The target is a shikimate kinase from the TACK group.

Target sequence: MRKNVVFIGFMAVGKTSVAKVVARRLGKEYVSTDELIVSKVNKSVSRIFEDEGEAFFRQLEREVVKETSQMRNVVIDCGGGVILCEENVKALKSNGIIFFLYATPETIFERGLNELGARPLLGNTFTIEDVKRLLARRMPLYLDAADYIVDTTECSVEVVADKIVNVLKGDGIL

Starting nanobody, numbered sequentially along the chain: DVQLQASGGGSVQAGGSLRLSCVASQNIVNVYYMGWYRQVPGSQRERVALIFEWLINYAGSVEGRFTISRDNAKNSIYLQMNNLKPEDSAVYYCRAHRFRAYWGQGTQVTVSS

Predicted structure:
């Protein structure tokens, strides 16, 4: 049985880079839920939040997740908030294996000063305590959703991708 | 490769206390996530408490009454349950997560009114 490989996790953990390498190594198509949302409405994620608000973005996200979870043999790179809706997690689990990519709040803060530009609503100095607070609210949901947890804190993309591919093979998933 | 043994369940009157223990077969120093879950027949298993790195989290229904802790020297995690209520009656499971999840066998907690 060929299952989708699903990546969840906070921003700045290296999720997109790892997902693309894994897709290449497994010969699977790479799919980003945020990119599909952007394509559906021809607006950036930030613009969607500004114009229509979070509730509308989450509706689009539910639609995209339903569509992508029904695809076969793909790598699905999910937005950081995908786990906020239980329906999304159920859909992704129905035909996929979920990897939660984690990095320490310190690493997320350091890597993500530029990537956290998707959170312009802070408007001011973004602190490591803000990262911890936001991550703490989402962590129980990531942990409940995950089939596997992979720490990326001090690992290269290639090392993390190797670990993921090896686990998939060793557990008889591929 | 990690086996978890949960114990400490039993019957208690409402308002009482119990302490659940979960012993791991291997050193848990490199285990990032440990947690307690509970399940009543016919329902989904629900998270009660977790420890992940710097984070401790409780379900709202048990906050202030339950305390999760870990003792790496004993390869154990604990759930201290105070002021127990009949709705806390369930089978309690411990969970540990390195790169994959490991579950203990359940231990029954029964709280009589």
């Amino acid at each position: 049985m060929r299952k989708n490989v699903v990546f969840i996790g906070f921003m700045a953990v290296g999720k997109t880079s790892v997902a693309k390498v894994v897709a290449r190594r497994l010969g699977k198509e790479y799919v980003s839920t945020d990119e599909l949302i952007v394509s559906k409405v021809n607006k950036s994620v930030s613009r969607i939040f500004e114009d229509e608000g979070e509730a509308f973005f989450r509706q689009l996200e539910r639609e995209v997740v339903k569509e992508t979870s029904q695809m076969r043999n793909v790598v699905i790179d999910c937005g950081g908030g995908v786990i906020l809706c239980e329906e999304n997690v159920k859909a992704l689990k129905s035909n996929g294996i979920i990897f939660f990519l984690y990095a320490t709040p310190e690493t997320i803060f350091e890597r993500g000063l530029n990537e956290l530009g998707a959170r312009p609503l802070l408007g001011n100095t973004f602190t490591i305590e803000d990262v911890k607070r936001l991550l703490a609210r989402r962590m129980p949901l990531y942990l409940d959703a995950a089939d596997y947890i992979v720490d990326t804190t001090e690992c290269s993309v290639e090392v993390v991708a190797d670990k993921i591919v090896n686990v998939l093979k060793g557990d008889g998933i591929l | 490769d990690v086996q978890l043994q949960a114990s400490g369940g039993g019957s208690v009157q409402a308002g009482g206390s119990l302490r659940l223990s979960c012993v791991a077969s291997q050193n848990i120093v490199n285990v990032y996530y440990m947690g307690w879950y509970r399940q009543v027949p016919g329902s989904q298993r629900e998270r009660v408490a977790l420890i992940f790195e710097w984070l401790i989290n409780y379900a709202g229904s048990v906050e202030g009454r339950f305390t999760i802790s870990r003792d790496n020297a004993k390869n154990s995690i604990y759930l201290q349950m105070n002021n127990l209520k009949p709705e806390d009656s369930a089978v309690y499971y411990c969970r540990a997560h390195r790169f994959r999840a490991y579950w203990g066998q359940g231990t029954q907690v029964t709280v009589s009114s």

All structures and outcomes here are computed, and none rests on a binding measurement.

The first variant gives the nanobody valine in place of both Phe52 and Asn57, methionine in place of Arg95 and asparagine in place of Arg100. It is predicted to bind more weakly than the starting design. In CDR2, Val52 loses the packing on target Tyr102, Met139 and Leu143, while Val57 still meets target Pro140. The two CDR3 mutations remove a hydrogen bond to the backbone of target Leu143 and a salt bridge to target Asp171. Any of these losses could contribute.

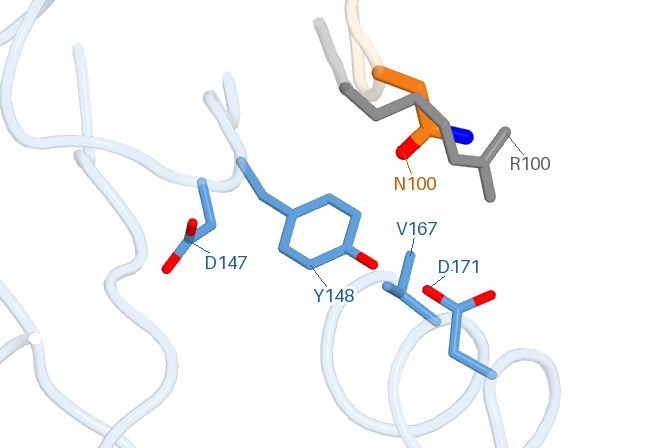
Asparagine in place of Arg100 near target Tyr148 and Asp171, with the old side chain gray, the new one orange and target residues blue. Each close-up shows one of several predicted models, with close polar atoms joined by dashes; the text follows the consensus of the predictions, so the two can differ.

Tyrosine in place of Trp54, with lysine in place of Arg95, weakens predicted binding relative to the start. Trp54 spreads across target Pro105, Lys132, Leu135 and Ala136, whereas the smaller tyrosine ring only grazes Pro105. Lysine keeps the positive charge but loses the hydrogen bond to target Leu143, so both substitutions give up contacts despite being conservative.

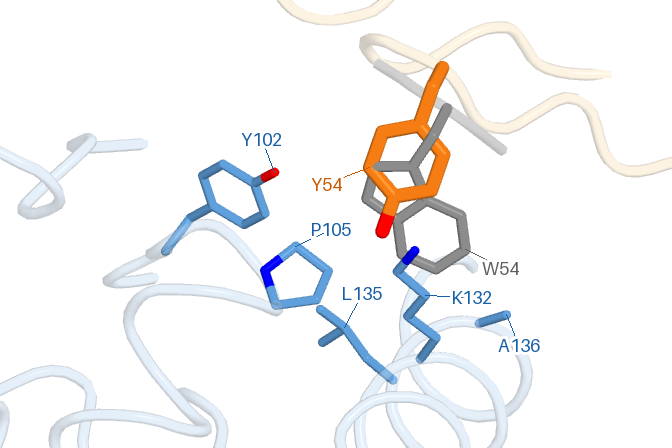
Tyrosine in place of Trp54, with target Pro105, Lys132, Leu135 and Ala136.

With tryptophan in place of Arg95 and arginine in place of His97, the nanobody is predicted to bind far more weakly. His97 originally rests against target Tyr148 and Ile149, and Arg95 bonds to target Leu143. The new complex cannot be modelled with confidence, so its contacts offer no explanation.

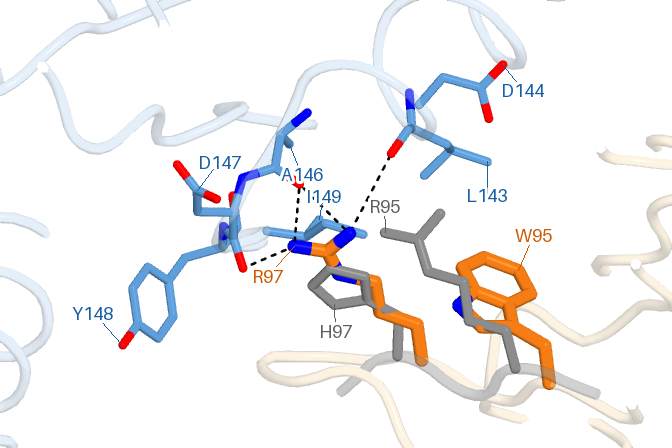
Tryptophan in place of Arg95 and arginine in place of His97, near target Leu143, Tyr148 and Ile149.

The next variant has glutamine in place of Tyr32, aspartate in place of Asn57, leucine in place of Phe99 and lysine in place of Ala101. It is predicted to bind more tightly and becomes the running best. In CDR3, Lys101 hydrogen-bonds to the backbone of target Ala146, where alanine only brushed target Asp147. Leu99 preserves the packing on target Tyr148 and Val167 and the main-chain hydrogen bond to target Ile149. In CDR1, Gln32 retains the hydrogen bond to target Asp151, while Asp57 loosens its contact with target Pro140. The added backbone bond is a plausible source of the gain, although no mutation is tested alone.

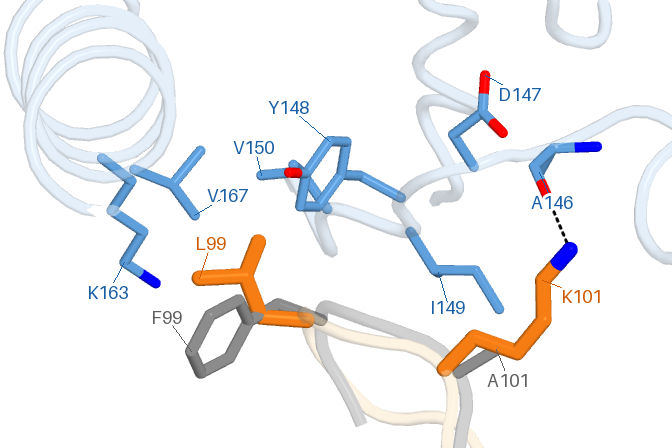
Leucine in place of Phe99 and lysine in place of Ala101, along target Ala146 to Val150 and Val167.

Phenylalanine in place of Tyr33 and proline in place of Phe52 give far weaker predicted binding than the running best. Phe33 extends from target Leu143 onto Tyr102, Met139 and Ile149, partly covering the surface that Pro52 no longer touches. The nanobody's Leu50 and Glu53 also lose packing, suggesting that proline's restricted backbone may disturb CDR2.

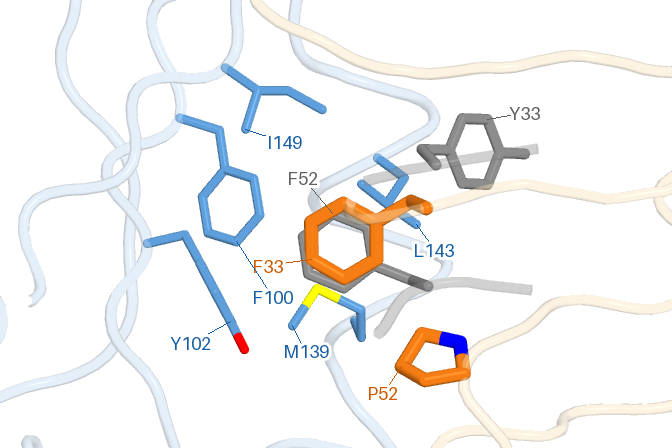
Phenylalanine in place of Tyr33 and proline in place of Phe52, beside target Tyr102, Met139 and Leu143.

A further variant combines lysine in place of both Gln32 and Glu53, asparagine in place of Asp57 and glutamate in place of Lys101. Predicted binding is much weaker. Lys53 turns a like-charge approach to target Asp151 into a salt bridge, and Asn57 restores packing on target Pro140. However, Lys32 loses the hydrogen bond to Asp151, and Glu101 trades the bond to target Ala146 for a negative charge near target Asp147. These costs apparently outweigh the new ion pair.

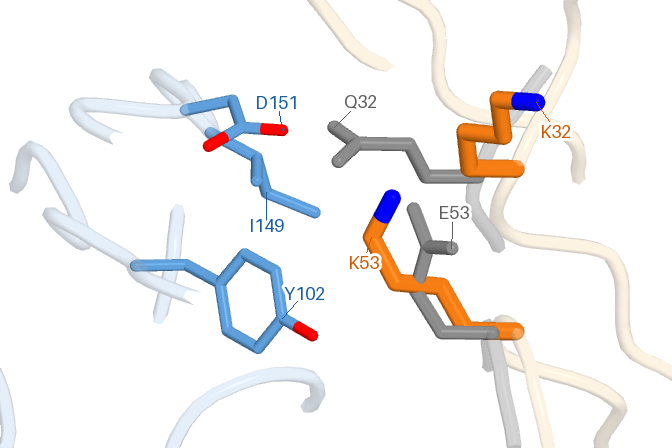
Lysine in place of both Gln32 and Glu53, near target Tyr102, Ile149 and Asp151.

With valine in place of Phe52 and arginine in place of Leu99, the design is expected to bind more weakly. Val52 makes only glancing contact with target Met139 and Leu143. Arg99 gains a salt bridge to target Asp171 and still meets Val167, but gives up the packing on Tyr148 and the main-chain bond to Ile149, which may be worth more.

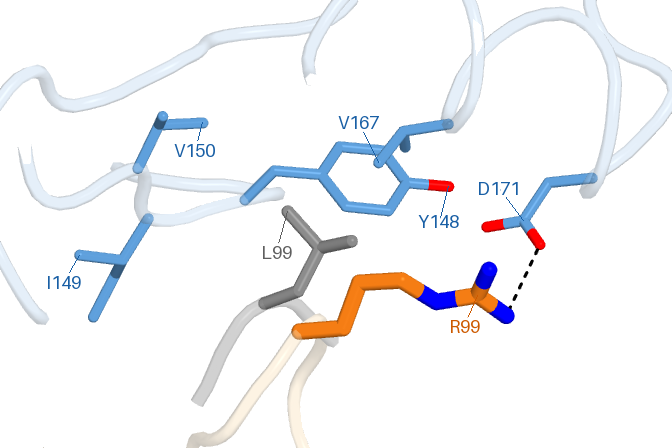
Arginine in place of Leu99, with target Tyr148, Ile149, Val167 and Asp171.

Aspartate in place of Gln32, together with tyrosine in place of Leu55, is predicted to bind far more weakly. Asp32 loses the hydrogen bond to target Asp151, as might be expected of two carboxylates. Tyr55 adds target Pro140 to leucine's contacts with Ala136 and Met139, but the nanobody's Leu50 leaves that proline, and its framework Tyr37 loses a hydrogen bond to target Asp144. The larger ring may displace its neighbors.

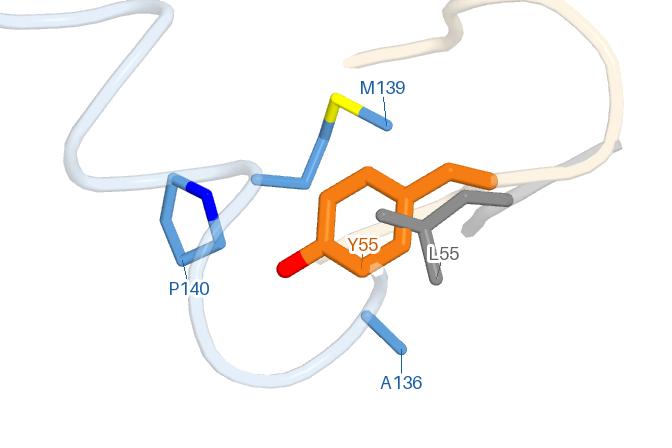
Tyrosine in place of Leu55, against target Ala136, Met139 and Pro140.

Tyrosine in place of Gln32 and lysine in place of Arg100 yield weaker predicted binding. Tyr32 lies against target Asp151 without glutamine's hydrogen bond. Lys100 keeps the contact with target Tyr148 and the salt bridge to Asp171, but lacks arginine's additional packing on that aspartate. Positive charge alone may not substitute for the broad guanidinium group.

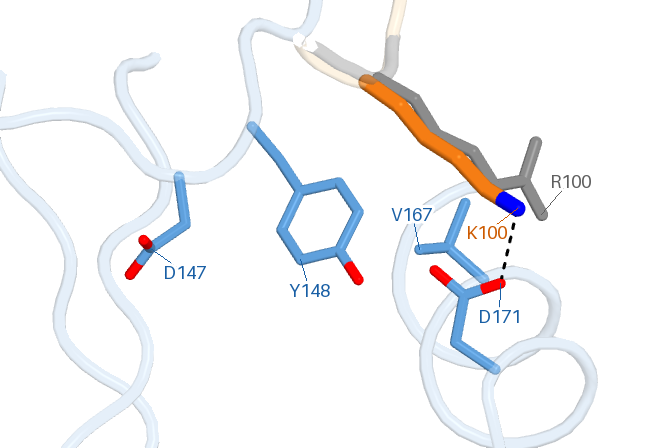
Lysine in place of Arg100, near target Tyr148 and Asp171.

When arginine is put in place of Trp54 and phenylalanine in place of Leu99, predicted binding becomes far weaker. Arg54 makes no lasting contact with the patch around target Pro105 and Leu135 that tryptophan covers. Phe99 keeps leucine's contacts and adds target Val150 and Lys163. Since phenylalanine already fits here in the starting design, losing the tryptophan is the likelier cause.

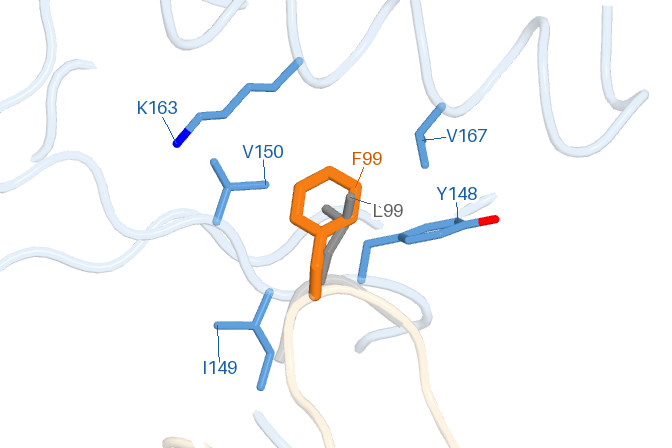
Phenylalanine in place of Leu99, among target Tyr148, Val150, Lys163 and Val167.

Another variant carries phenylalanine in place of Leu50, tyrosine in place of Phe52, asparagine in place of Arg95 and glycine in place of Arg100. It is predicted to bind much more weakly. The two rings broaden the packing, with Phe50 adding target Met139 and Tyr52 adding target Ile149. Yet removing the arginines costs the hydrogen bond to target Leu143 and the salt bridge to Asp171, and the nanobody's Tyr37 and His97 lose hydrogen bonds too. Extra aromatic surface does not appear to compensate.

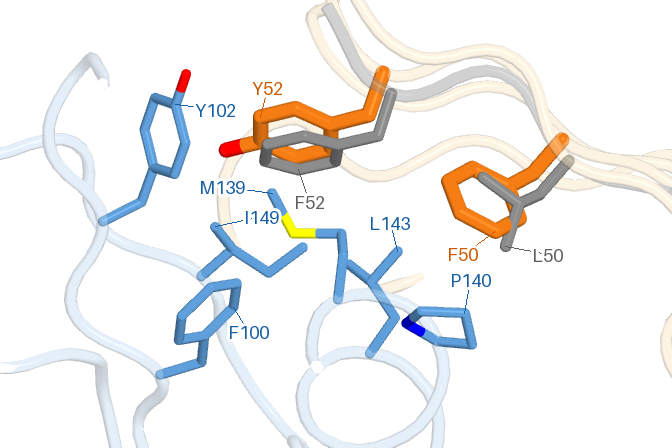
Phenylalanine in place of Leu50 and tyrosine in place of Phe52, near target Tyr102, Met139, Pro140 and Leu143.

Isoleucine in place of Glu53 and asparagine in place of Arg100 produce far weaker predicted binding. Ile53 still rests on target Tyr102 and removes a negative charge near Asp151. Asn100 keeps its contact with target Tyr148 but, being short and neutral, loses the packing and salt bridge at Asp171. That loss is the most evident explanation.

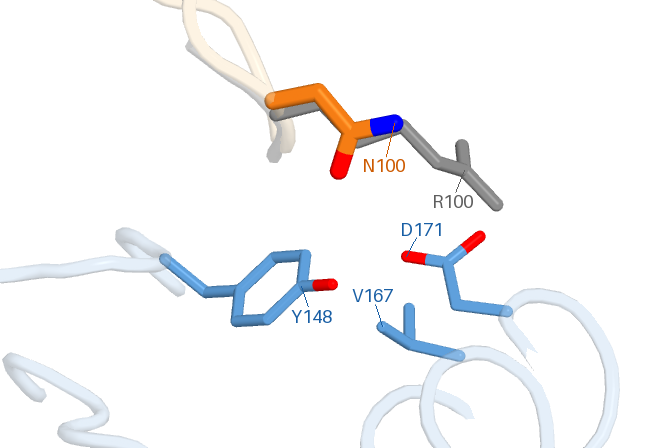
Asparagine in place of Arg100, with target Tyr148, Val167 and Asp171.

With serine in place of Tyr33 and phenylalanine in place of His97, the nanobody is predicted to bind more tightly, and this variant becomes the running best. Phe97 lacks histidine's hydrogen bond to the backbone of target Asp147, but adds Leu143 to its packing on Ala146, Tyr148 and Ile149. A nonpolar ring plausibly suits this largely hydrophobic surface, and Ser33, which still touches target Leu143, may leave room for it. The nanobody's Lys101 gains a main-chain bond to target Asp147, while Arg95 loses its bond to Leu143, which is evidently dispensable here.

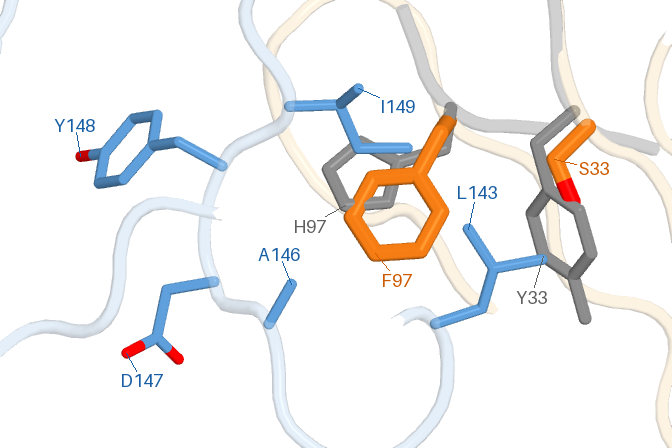
Serine in place of Tyr33 and phenylalanine in place of His97, beside target Leu143, Ala146, Tyr148 and Ile149.

Isoleucine in place of Phe52 and proline in place of Leu99 tighten predicted binding, and both are carried into the running best. Each packs less than its predecessor: Ile52 retains only target Met139, and Pro99 leaves target Tyr148 and Val167 while keeping the main-chain bond to Ile149. Elsewhere, the nanobody's Trp54 gains a hydrogen bond to target Tyr102, and Lys101 gains one to the backbone of target Leu143. The benefit may come from these bonds or from proline stiffening CDR3, but the contacts do not settle it.

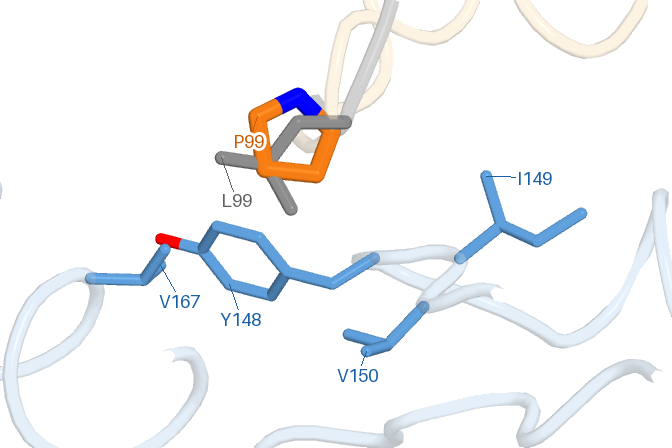
Proline in place of Leu99, alongside target Tyr148, Ile149 and Val167.

Glycine in place of Leu50, with leucine in place of Arg95, is predicted to bind more weakly than the running best. Glycine has no side chain to cover target Pro140 and Leu143, and Leu95 loses arginine's light touch on Leu143. The nanobody's Arg47 and Ile52 now meet that leucine, but Arg47 loses its salt bridge to target Asp144 and Trp54 its bond to target Tyr102. Leu50 may therefore help to position the surrounding contacts.

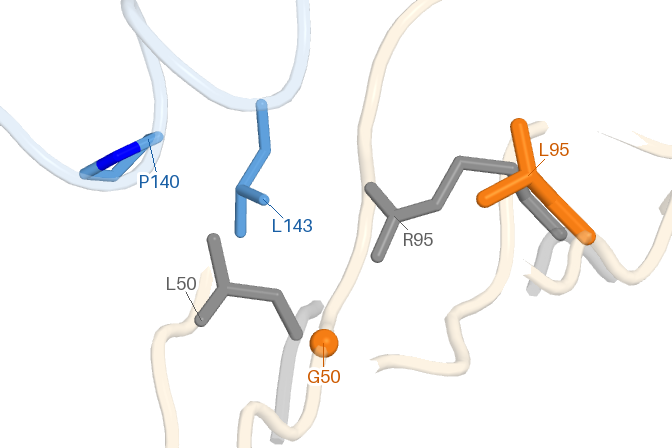
Glycine in place of Leu50 and leucine in place of Arg95, near target Pro140 and Leu143.

The best design overall carries Gln32, Ser33, Ile52, Asp57, Phe97, Pro99 and Lys101. It is predicted to bind far more tightly than the start, with a confidently modelled interface.

Final sequence: DVQLQASGGGSVQAGGSLRLSCVASQNIVNVQSMGWYRQVPGSQRERVALIIEWLIDYAGSVEGRFTISRDNAKNSIYLQMNNLKPEDSAVYYCRAFRPRKYWGQGTQVTVSS

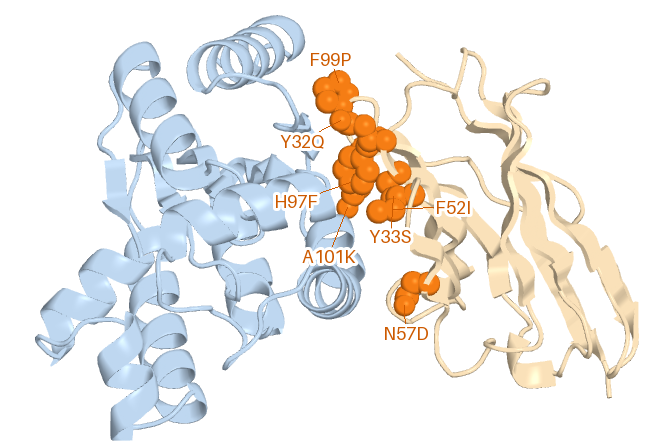
The whole final complex, with the target pale blue, the nanobody pale orange and side chains that differ from the start as orange spheres.

The predictions favor nonpolar cover for the target's helical surface: tryptophan at nanobody position 54 over target Pro105, Lys132, Leu135 and Ala136, and aliphatic side chains at 50, 52 and 55 around target Met139, Pro140 and Leu143. Phenylalanine at 97, paired with a small residue at 33, links target Leu143 to Tyr148 and Ile149. Polar anchors surround this packing. Position 99 bonds through its main chain to target Ile149, Lys101 bonds to the target backbone from Leu143 to Asp147, Arg100 pairs with target Asp171, and framework Tyr37 and Arg47 engage target Asp144.

Although the mutations are only tested in combination, the predictions argue against replacing Trp54, Leu50, Arg95 or Arg100, placing a charge at 32, or putting an acid at 101. They also give no reason to pursue a new salt bridge or a larger ring at the expense of established hydrogen bonds.